The target is a DUF1877 domain-containing protein from Streptomyces.

Target sequence: MGVLFGYYAAADDQDAGRAVVRTDGEPSGTGYDQFVVKGVDPIVDLLTVEFVLTGRPASVIKADPRHGHLVATVGEGDVVSVSLTDAFRDELASVDREFLNDVARSWASSGRFSTPPDEDHLADFLQQLAALAERAVGQGHGLYCWICP

Starting minibinder: SLGEVVMRGLMRFADKVTVASERELRRLGRSSIREMRREARTAEERREARILIRFFRRYLRKLLRRFYQ

A model of the two together, with the target as the first chain:
Amino acid sequence: MGVLFGYYAAADDQDAGRAVVRTDGEPSGTGYDQFVVKGVDPIVDLLTVEFVLTGRPASVIKADPRHGHLVATVGEGDVVSVSLTDAFRDELASVDREFLNDVARSWASSGRFSTPPDEDHLADFLQQLAALAERAVGQGHGLYCWICP
Amino acid sequence: SLGEVVMRGLMRFADKVTVASERELRRLGRSSIREMRREARTAEERREARILIRFFRRYLRKLLRRFYQ
Repeated sequence: MGVLFGYYAAADDQDAGRAVVRTDGEPSGTGYDQFVVKGVDPIVDLLTVEFVLTGRPASVIKADPRHGHLVATVGEGDVVSVSLTDAFRDELASVDREFLNDVARSWASSGRFSTPPDEDHLADFLQQLAALAERAVGQGHGLYCWICP
Repeated sequence: SLGEVVMRGLMRFADKVTVASERELRRLGRSSIREMRREARTAEERREARILIRFFRRYLRKLLRRFYQ
């Protein structure tokens, strides 16, 4: 049993909040361009990928006000949603998809995981995230992630 | 803001998870919770702090299990 993460595109922070703070009783992210994964974390796991794709050092990424900016909380803290940086979205949207397979291999080998992760799982994740970013840029949308521990 | 304190706590965890002991990370988590409580002054802020602390504890527990189990 692990943490669920929903990566999604939304028009702005207010819209991103509506994706999780529901008035219609539907699950988080329903009706939004999203994909859901277990165990790939926008704060703990993706920093290395953002460094590789943007060239920005970790200190610069962490100082970006959009990195992990809290957009919404749900109920008693059952779900929160955070933003990803626009720089990360832009690089994901334009990256050579074959290069992402190399990134996944390097990421799987990085020692950031207590057990060796499935490289194919990480590659699939990066391909989905890149596709989402490409669609988001095409619509002028930002990238967000809701977190359900 | 309280949200900034929560996310800073998670970022500090992320910085240390490959090099610190489980005991050190639990201590860091307690320090972050104490900071959230200190920052909450009004009744509304204390309510928000309770919500964010609950989220943070649940998330931190899952992260510790992932990296130290």

All structures and outcomes here are computed predictions, and none is a measurement.

Problem: L10, in the binder's first helix, only grazes target I43. What does the swap L10I do?

Solution: The mutant is expected to be a stronger binder and becomes the baseline. I10 rests against target I43, suggesting that a side chain branched near the backbone fits this spot better. Elsewhere, binder R58 gains contact with target P149, while binder Y59 loses target V3 and F5.

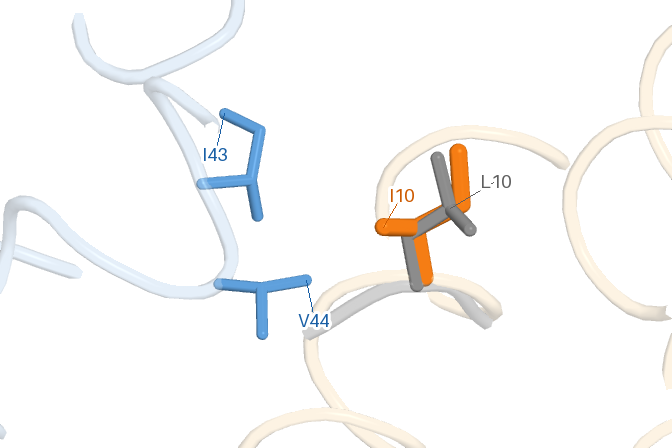
L10I beside target I43 and V44, with the old side chain gray, the new one orange and target residues blue. Throughout, dashed lines are the polar contacts of just the one model drawn; some don't hold up in repeat predictions, and the text doesn't count them.

Problem: F55, in the binder's third helix, nestles among target G77, V80, I147 and P149. How does F55L fare?

Solution: A far weaker binder is expected, so F55 stays. The mutant cannot be placed on the target with confidence. Leucine is also hydrophobic, but probably lacks the breadth with which the ring covers this patch.

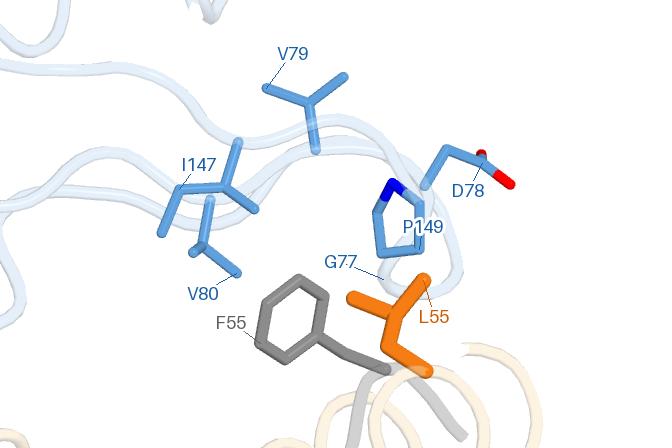
F55L laid onto the baseline's pose, among target G77, V80, I147 and P149.

Problem: Near the end of the third helix, binder F67 leans on target V44. What follows from F67N?

Solution: This mutant is expected to be a much weaker binder and is set aside. N67 leaves target V44 and hydrogen-bonds to S114, and binder M7 loses target G68. The new polar bonds apparently do not repay the loss of hydrophobic cover over valine.

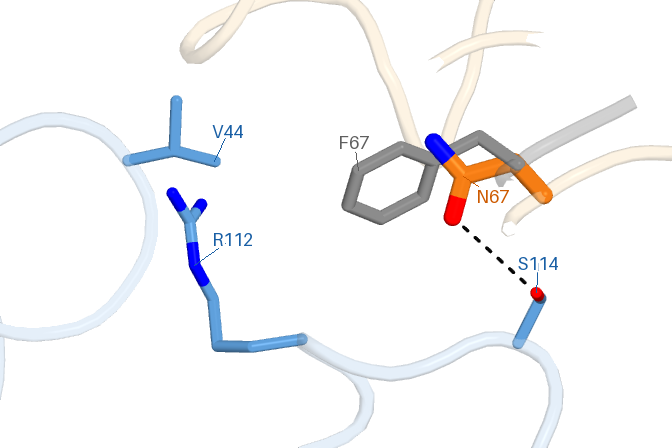
F67N with target V44, R112 and S114.

Problem: Binder V6, in the first helix, makes no lasting contact with the target. Does V6L matter?

Solution: It is expected to give a stronger binder, and L6 joins I10 in the baseline. Leucine has no steady partner on the target either, so the contacts do not explain the gain.

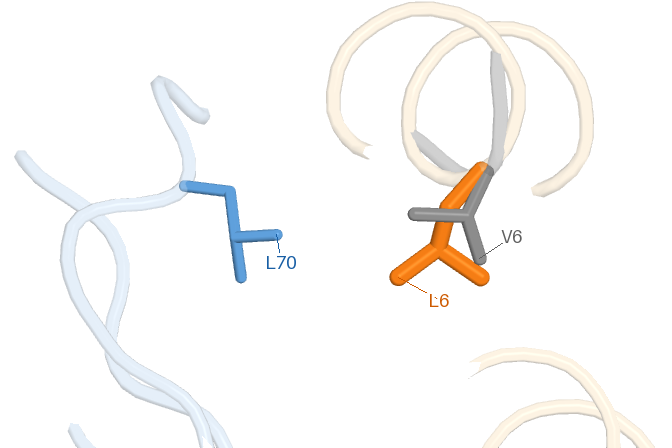
V6L near target L70.

Problem: Binder I10 touches target I43, and binder S31, in the second helix, has no regular contact. In the third, R58 forms a salt bridge with target D78, lies against P149 and hydrogen-bonds to its backbone. What happens with I10V, S31E and R58L together?

Solution: The trio is expected to be a far weaker binder, and the baseline stands. No reliable bound arrangement emerges. Removing the charged partner of target D78 is a plausible cause, though the three swaps are not separated here.

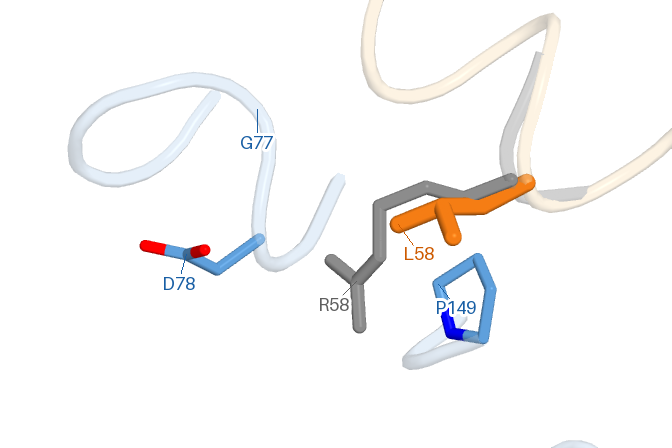
R58L superimposed on the baseline's pose, by target G77, D78 and P149.

Problem: The binder's K62, in the third helix, lies against target V3. What is the effect of K62I?

Solution: A weaker binder is expected, and lysine is kept. I62 touches both V3 and P149 of the target, but binder R58 stops packing against P149. Isoleucine may crowd that neighbour, or the site may prefer a flexible chain with a polar tip.

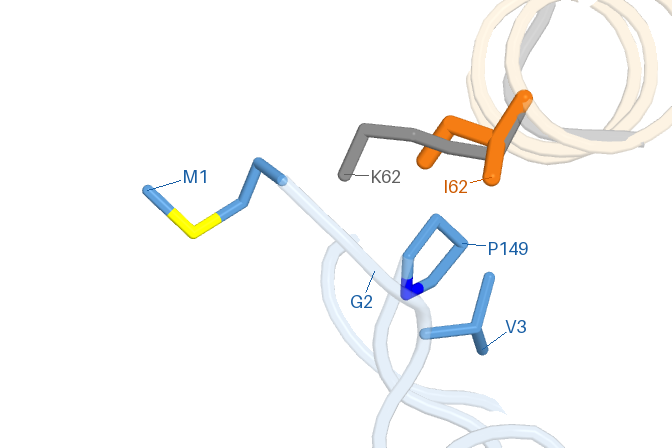
Binder K62I near target V3 and P149.

Problem: K62E reverses the charge of that same binder lysine beside target V3. How does it compare with the baseline?

Solution: It is expected to bind about equally well and is not carried forward. E62 still touches target V3, though binder M11 loses target H67. The sign of the charge seems unimportant here, perhaps because either side chain can offer its carbon stem to valine and its tip to water.

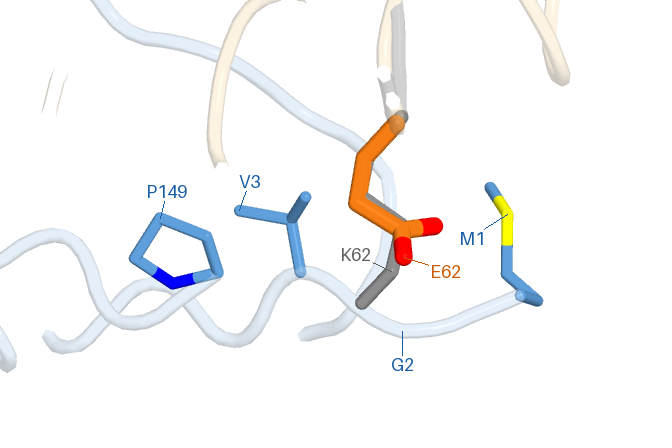
Binder K62E near target V3 and P149.

Problem: Binder D15, in the first helix, forms a salt bridge with the target's own K62, also on a helix. Where does D15A lead?

Solution: The mutant is expected to be a far weaker binder, so D15 remains. Alanine scarcely reaches target K62 and has no charge to offer it. The lost bridge probably outweighs a new contact between binder I51 and target T73.

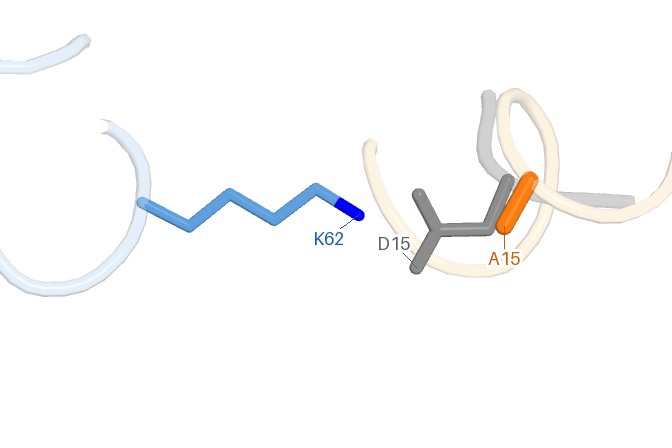
D15A opposite target K62.

Problem: In the third helix, binder R66 pairs with the charge of target D45 and makes a backbone hydrogen bond to S114. What comes of R66M?

Solution: Expected binding is much weaker, and the swap is dropped. M66 keeps the backbone bond but not the salt bridge, which suggests that arginine's charge matters. Binder L63 also loses target V44, while binder Y59 regains target V3.

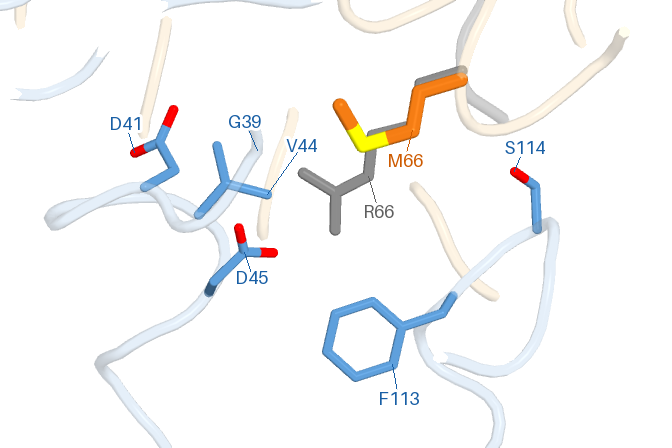
R66M with target V44, D45 and S114.

Problem: Binder Y59, midway along the third helix, hydrogen-bonds to target D41 and sits against I147 and P149. How does Y59E turn out?

Solution: It is expected to make a far weaker binder, leaving the baseline unchanged. The prediction settles on no dependable complex. Glutamate removes the ring from a hydrophobic surface and would bring a negative charge near target D41, both likely penalties.

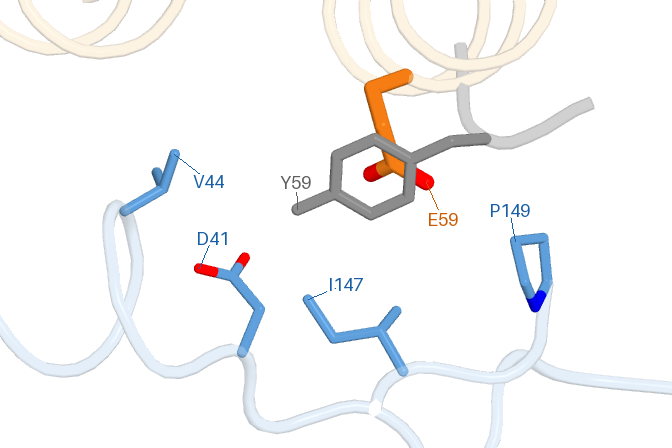
Y59E with target D41, I147 and P149.

Problem: R54, in the binder's third helix, lies along target E76, hydrogen-bonds to its backbone and forms a salt bridge with D78. What about R54Y?

Solution: The result is expected to be a much weaker binder, and R54 is retained. Where the mutant would sit is uncertain. A neutral, rigid ring presumably cannot replace a flexible positive side chain on this acidic stretch.

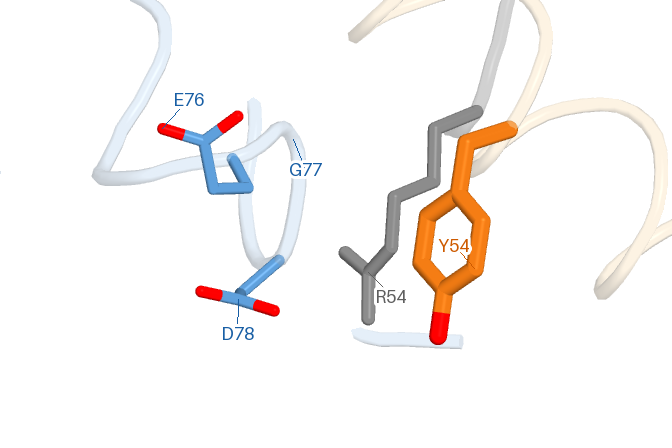
R54Y laid onto the baseline's pose, beside target E76, G77 and D78.

Problem: Binder L6 has no steady contact, L52 in the third helix touches target L70, and binder R54 holds target E76 and D78. What do L6M, L52D and R54A do together?

Solution: A far weaker binder is expected, and none of the swaps is kept. There is no trustworthy placement to inspect. Losing arginine's salt bridge and putting an acid beside target L70 could each hurt, but their shares are unknown.

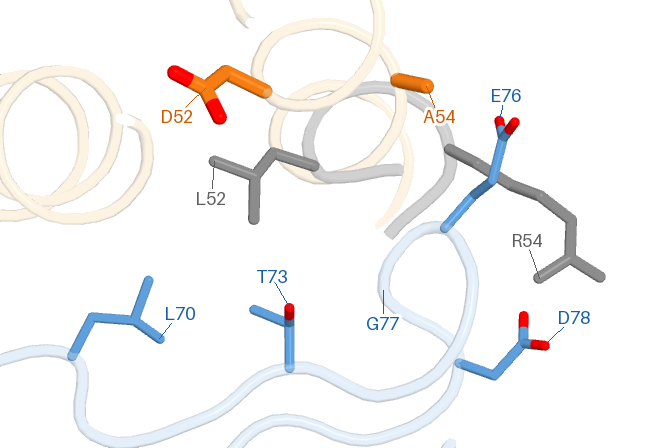
R54A and L52D with target L70, E76 and D78.

Problem: Along the binder's third helix, F55 covers the patch around target V80 and I147, R58 engages target D78 and P149, and L63 touches target V44. How does a mutant with F55M, R58F and L63N rank?

Solution: It is expected to be a far weaker binder, so the baseline holds. Its position on the target is unresolved. The swaps remove the ring at 55, the charge at 58 and the hydrophobic side chain at 63, and any of these might be responsible.

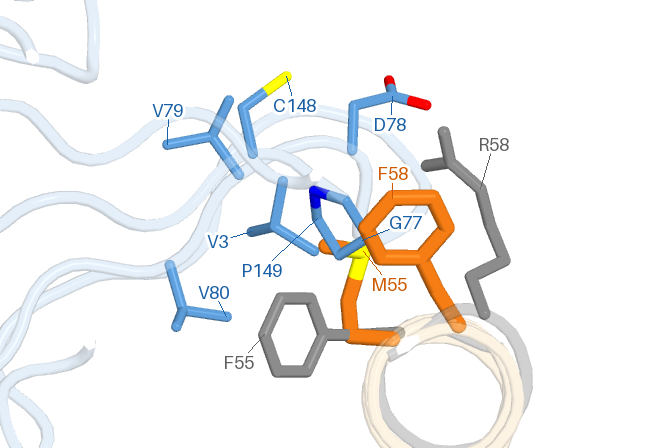
F55M and R58F superimposed on the baseline's pose, near target D78, V80 and P149.

Problem: Binder I10 rests on target I43, while F13 in the binder's first helix and L25 in its second have no consistent contacts. What results from I10V, F13L and L25M?

Solution: This combination is expected to be a stronger binder, and all three swaps enter the baseline. V10 still meets target I43, while L13 and M25 find no steady partners. Elsewhere, binder L6 reaches target L70, binder A14 reaches target I43, and binder T18 hydrogen-bonds to target R112, though binder M11 loses target K62. The first helix may seat itself better, but no single swap can take the credit. Valine's presence here also hints that the earlier mutant containing I10V suffered from R58L or S31E.

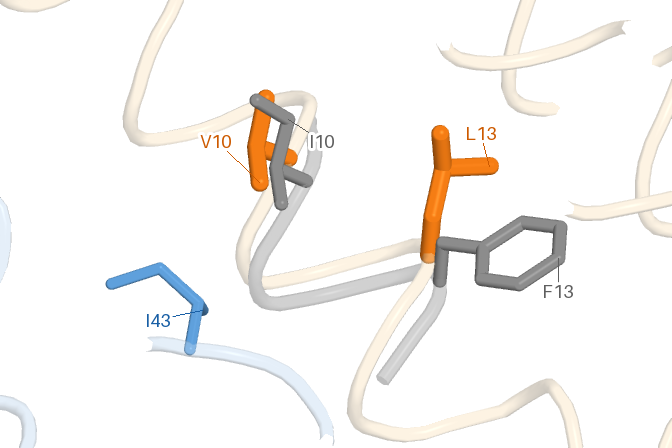
I10V and F13L with target I43.

Problem: Binder M11, in the first helix, touches target H67, whereas L28 and M36 in the binder's second helix lack lasting contacts. What do M11F, L28I and M36I bring?

Solution: The mutant is expected to be a weaker binder and is not adopted. F11 keeps target H67 and adds I43 and G68, so the contacts do not account for the decline. The ring may fit awkwardly, or the isoleucines may unsettle the second helix.

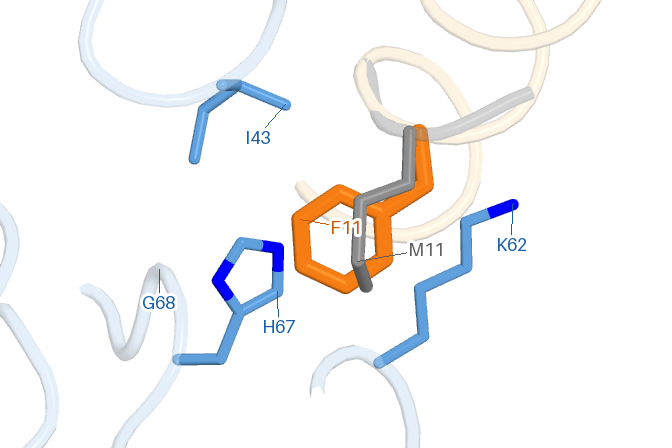
M11F among target I43, H67 and G68.

Problem: In the binder's first helix, L6 touches target L70, and A14 sits against target I43 and V44 with a backbone hydrogen bond to R112. Binder R54 engages target E76 and D78. How do L6F, A14F and R54T fare?

Solution: A much weaker binder is expected, and the baseline is unchanged. F6 keeps target L70, and F14 contacts target V44, L47, K62 and R112 but loses I43 and the backbone bond. T54 only brushes target E76 and has no salt bridge, and several other binder contacts shift. The missing arginine fits the other mutants at 54, although bulk at 14 or 6 may contribute.

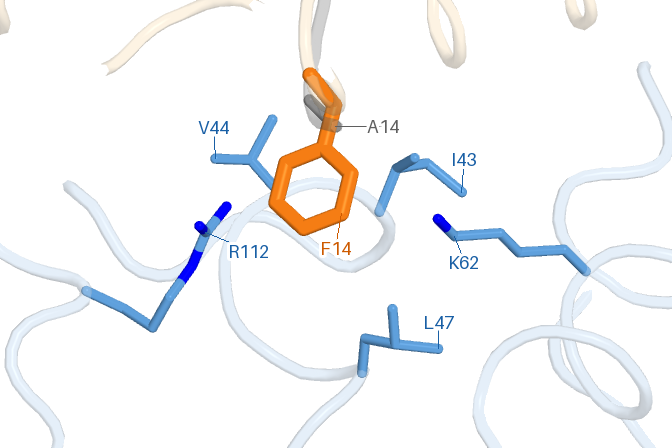
A14F among target I43, V44, L47, K62 and R112.

The best design of the series differs from the start by V6L, L10V, F13L and L25M. It is expected to be a far stronger binder than the start, and its interface is predicted with confidence.

Final sequence: SLGEVLMRGVMRLADKVTVASEREMRRLGRSSIREMRREARTAEERREARILIRFFRRYLRKLLRRFYQ

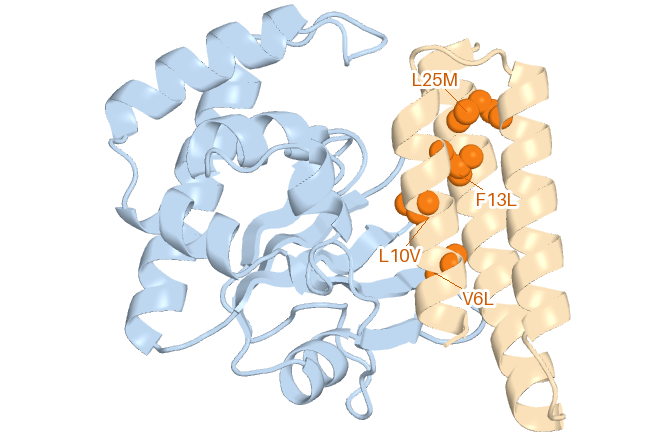
The final complex, with the target pale blue, the binder pale orange and the side chains that differ from the start as orange spheres.

The predictions favor a binder that presents hydrophobic side chains and matched charges from its first and third helices. On the third, they favor aromatic rings: F55 over target V80, I147 and P149, Y59 with its hydrogen bond to target D41, and F67 against target V44. They also favor three salt bridges, each supported by a single swap: binder R54 to target D78, binder R66 to target D45, and binder D15 to target K62. Binder R58 probably helps at target D78 too, though it changes only alongside other residues.

On the first helix, the predictions favor leucine at 6 and a compact branched residue, isoleucine or valine, at 10 against target I43. Keeping binder M11 and a small residue at 14 looks prudent, on less direct evidence. Binder position 62 accepts lysine or glutamate more readily than isoleucine. The swaps to avoid are those that neutralize the salt bridges or replace the third helix's interface rings with smaller or polar side chains, even when new contacts appear in return.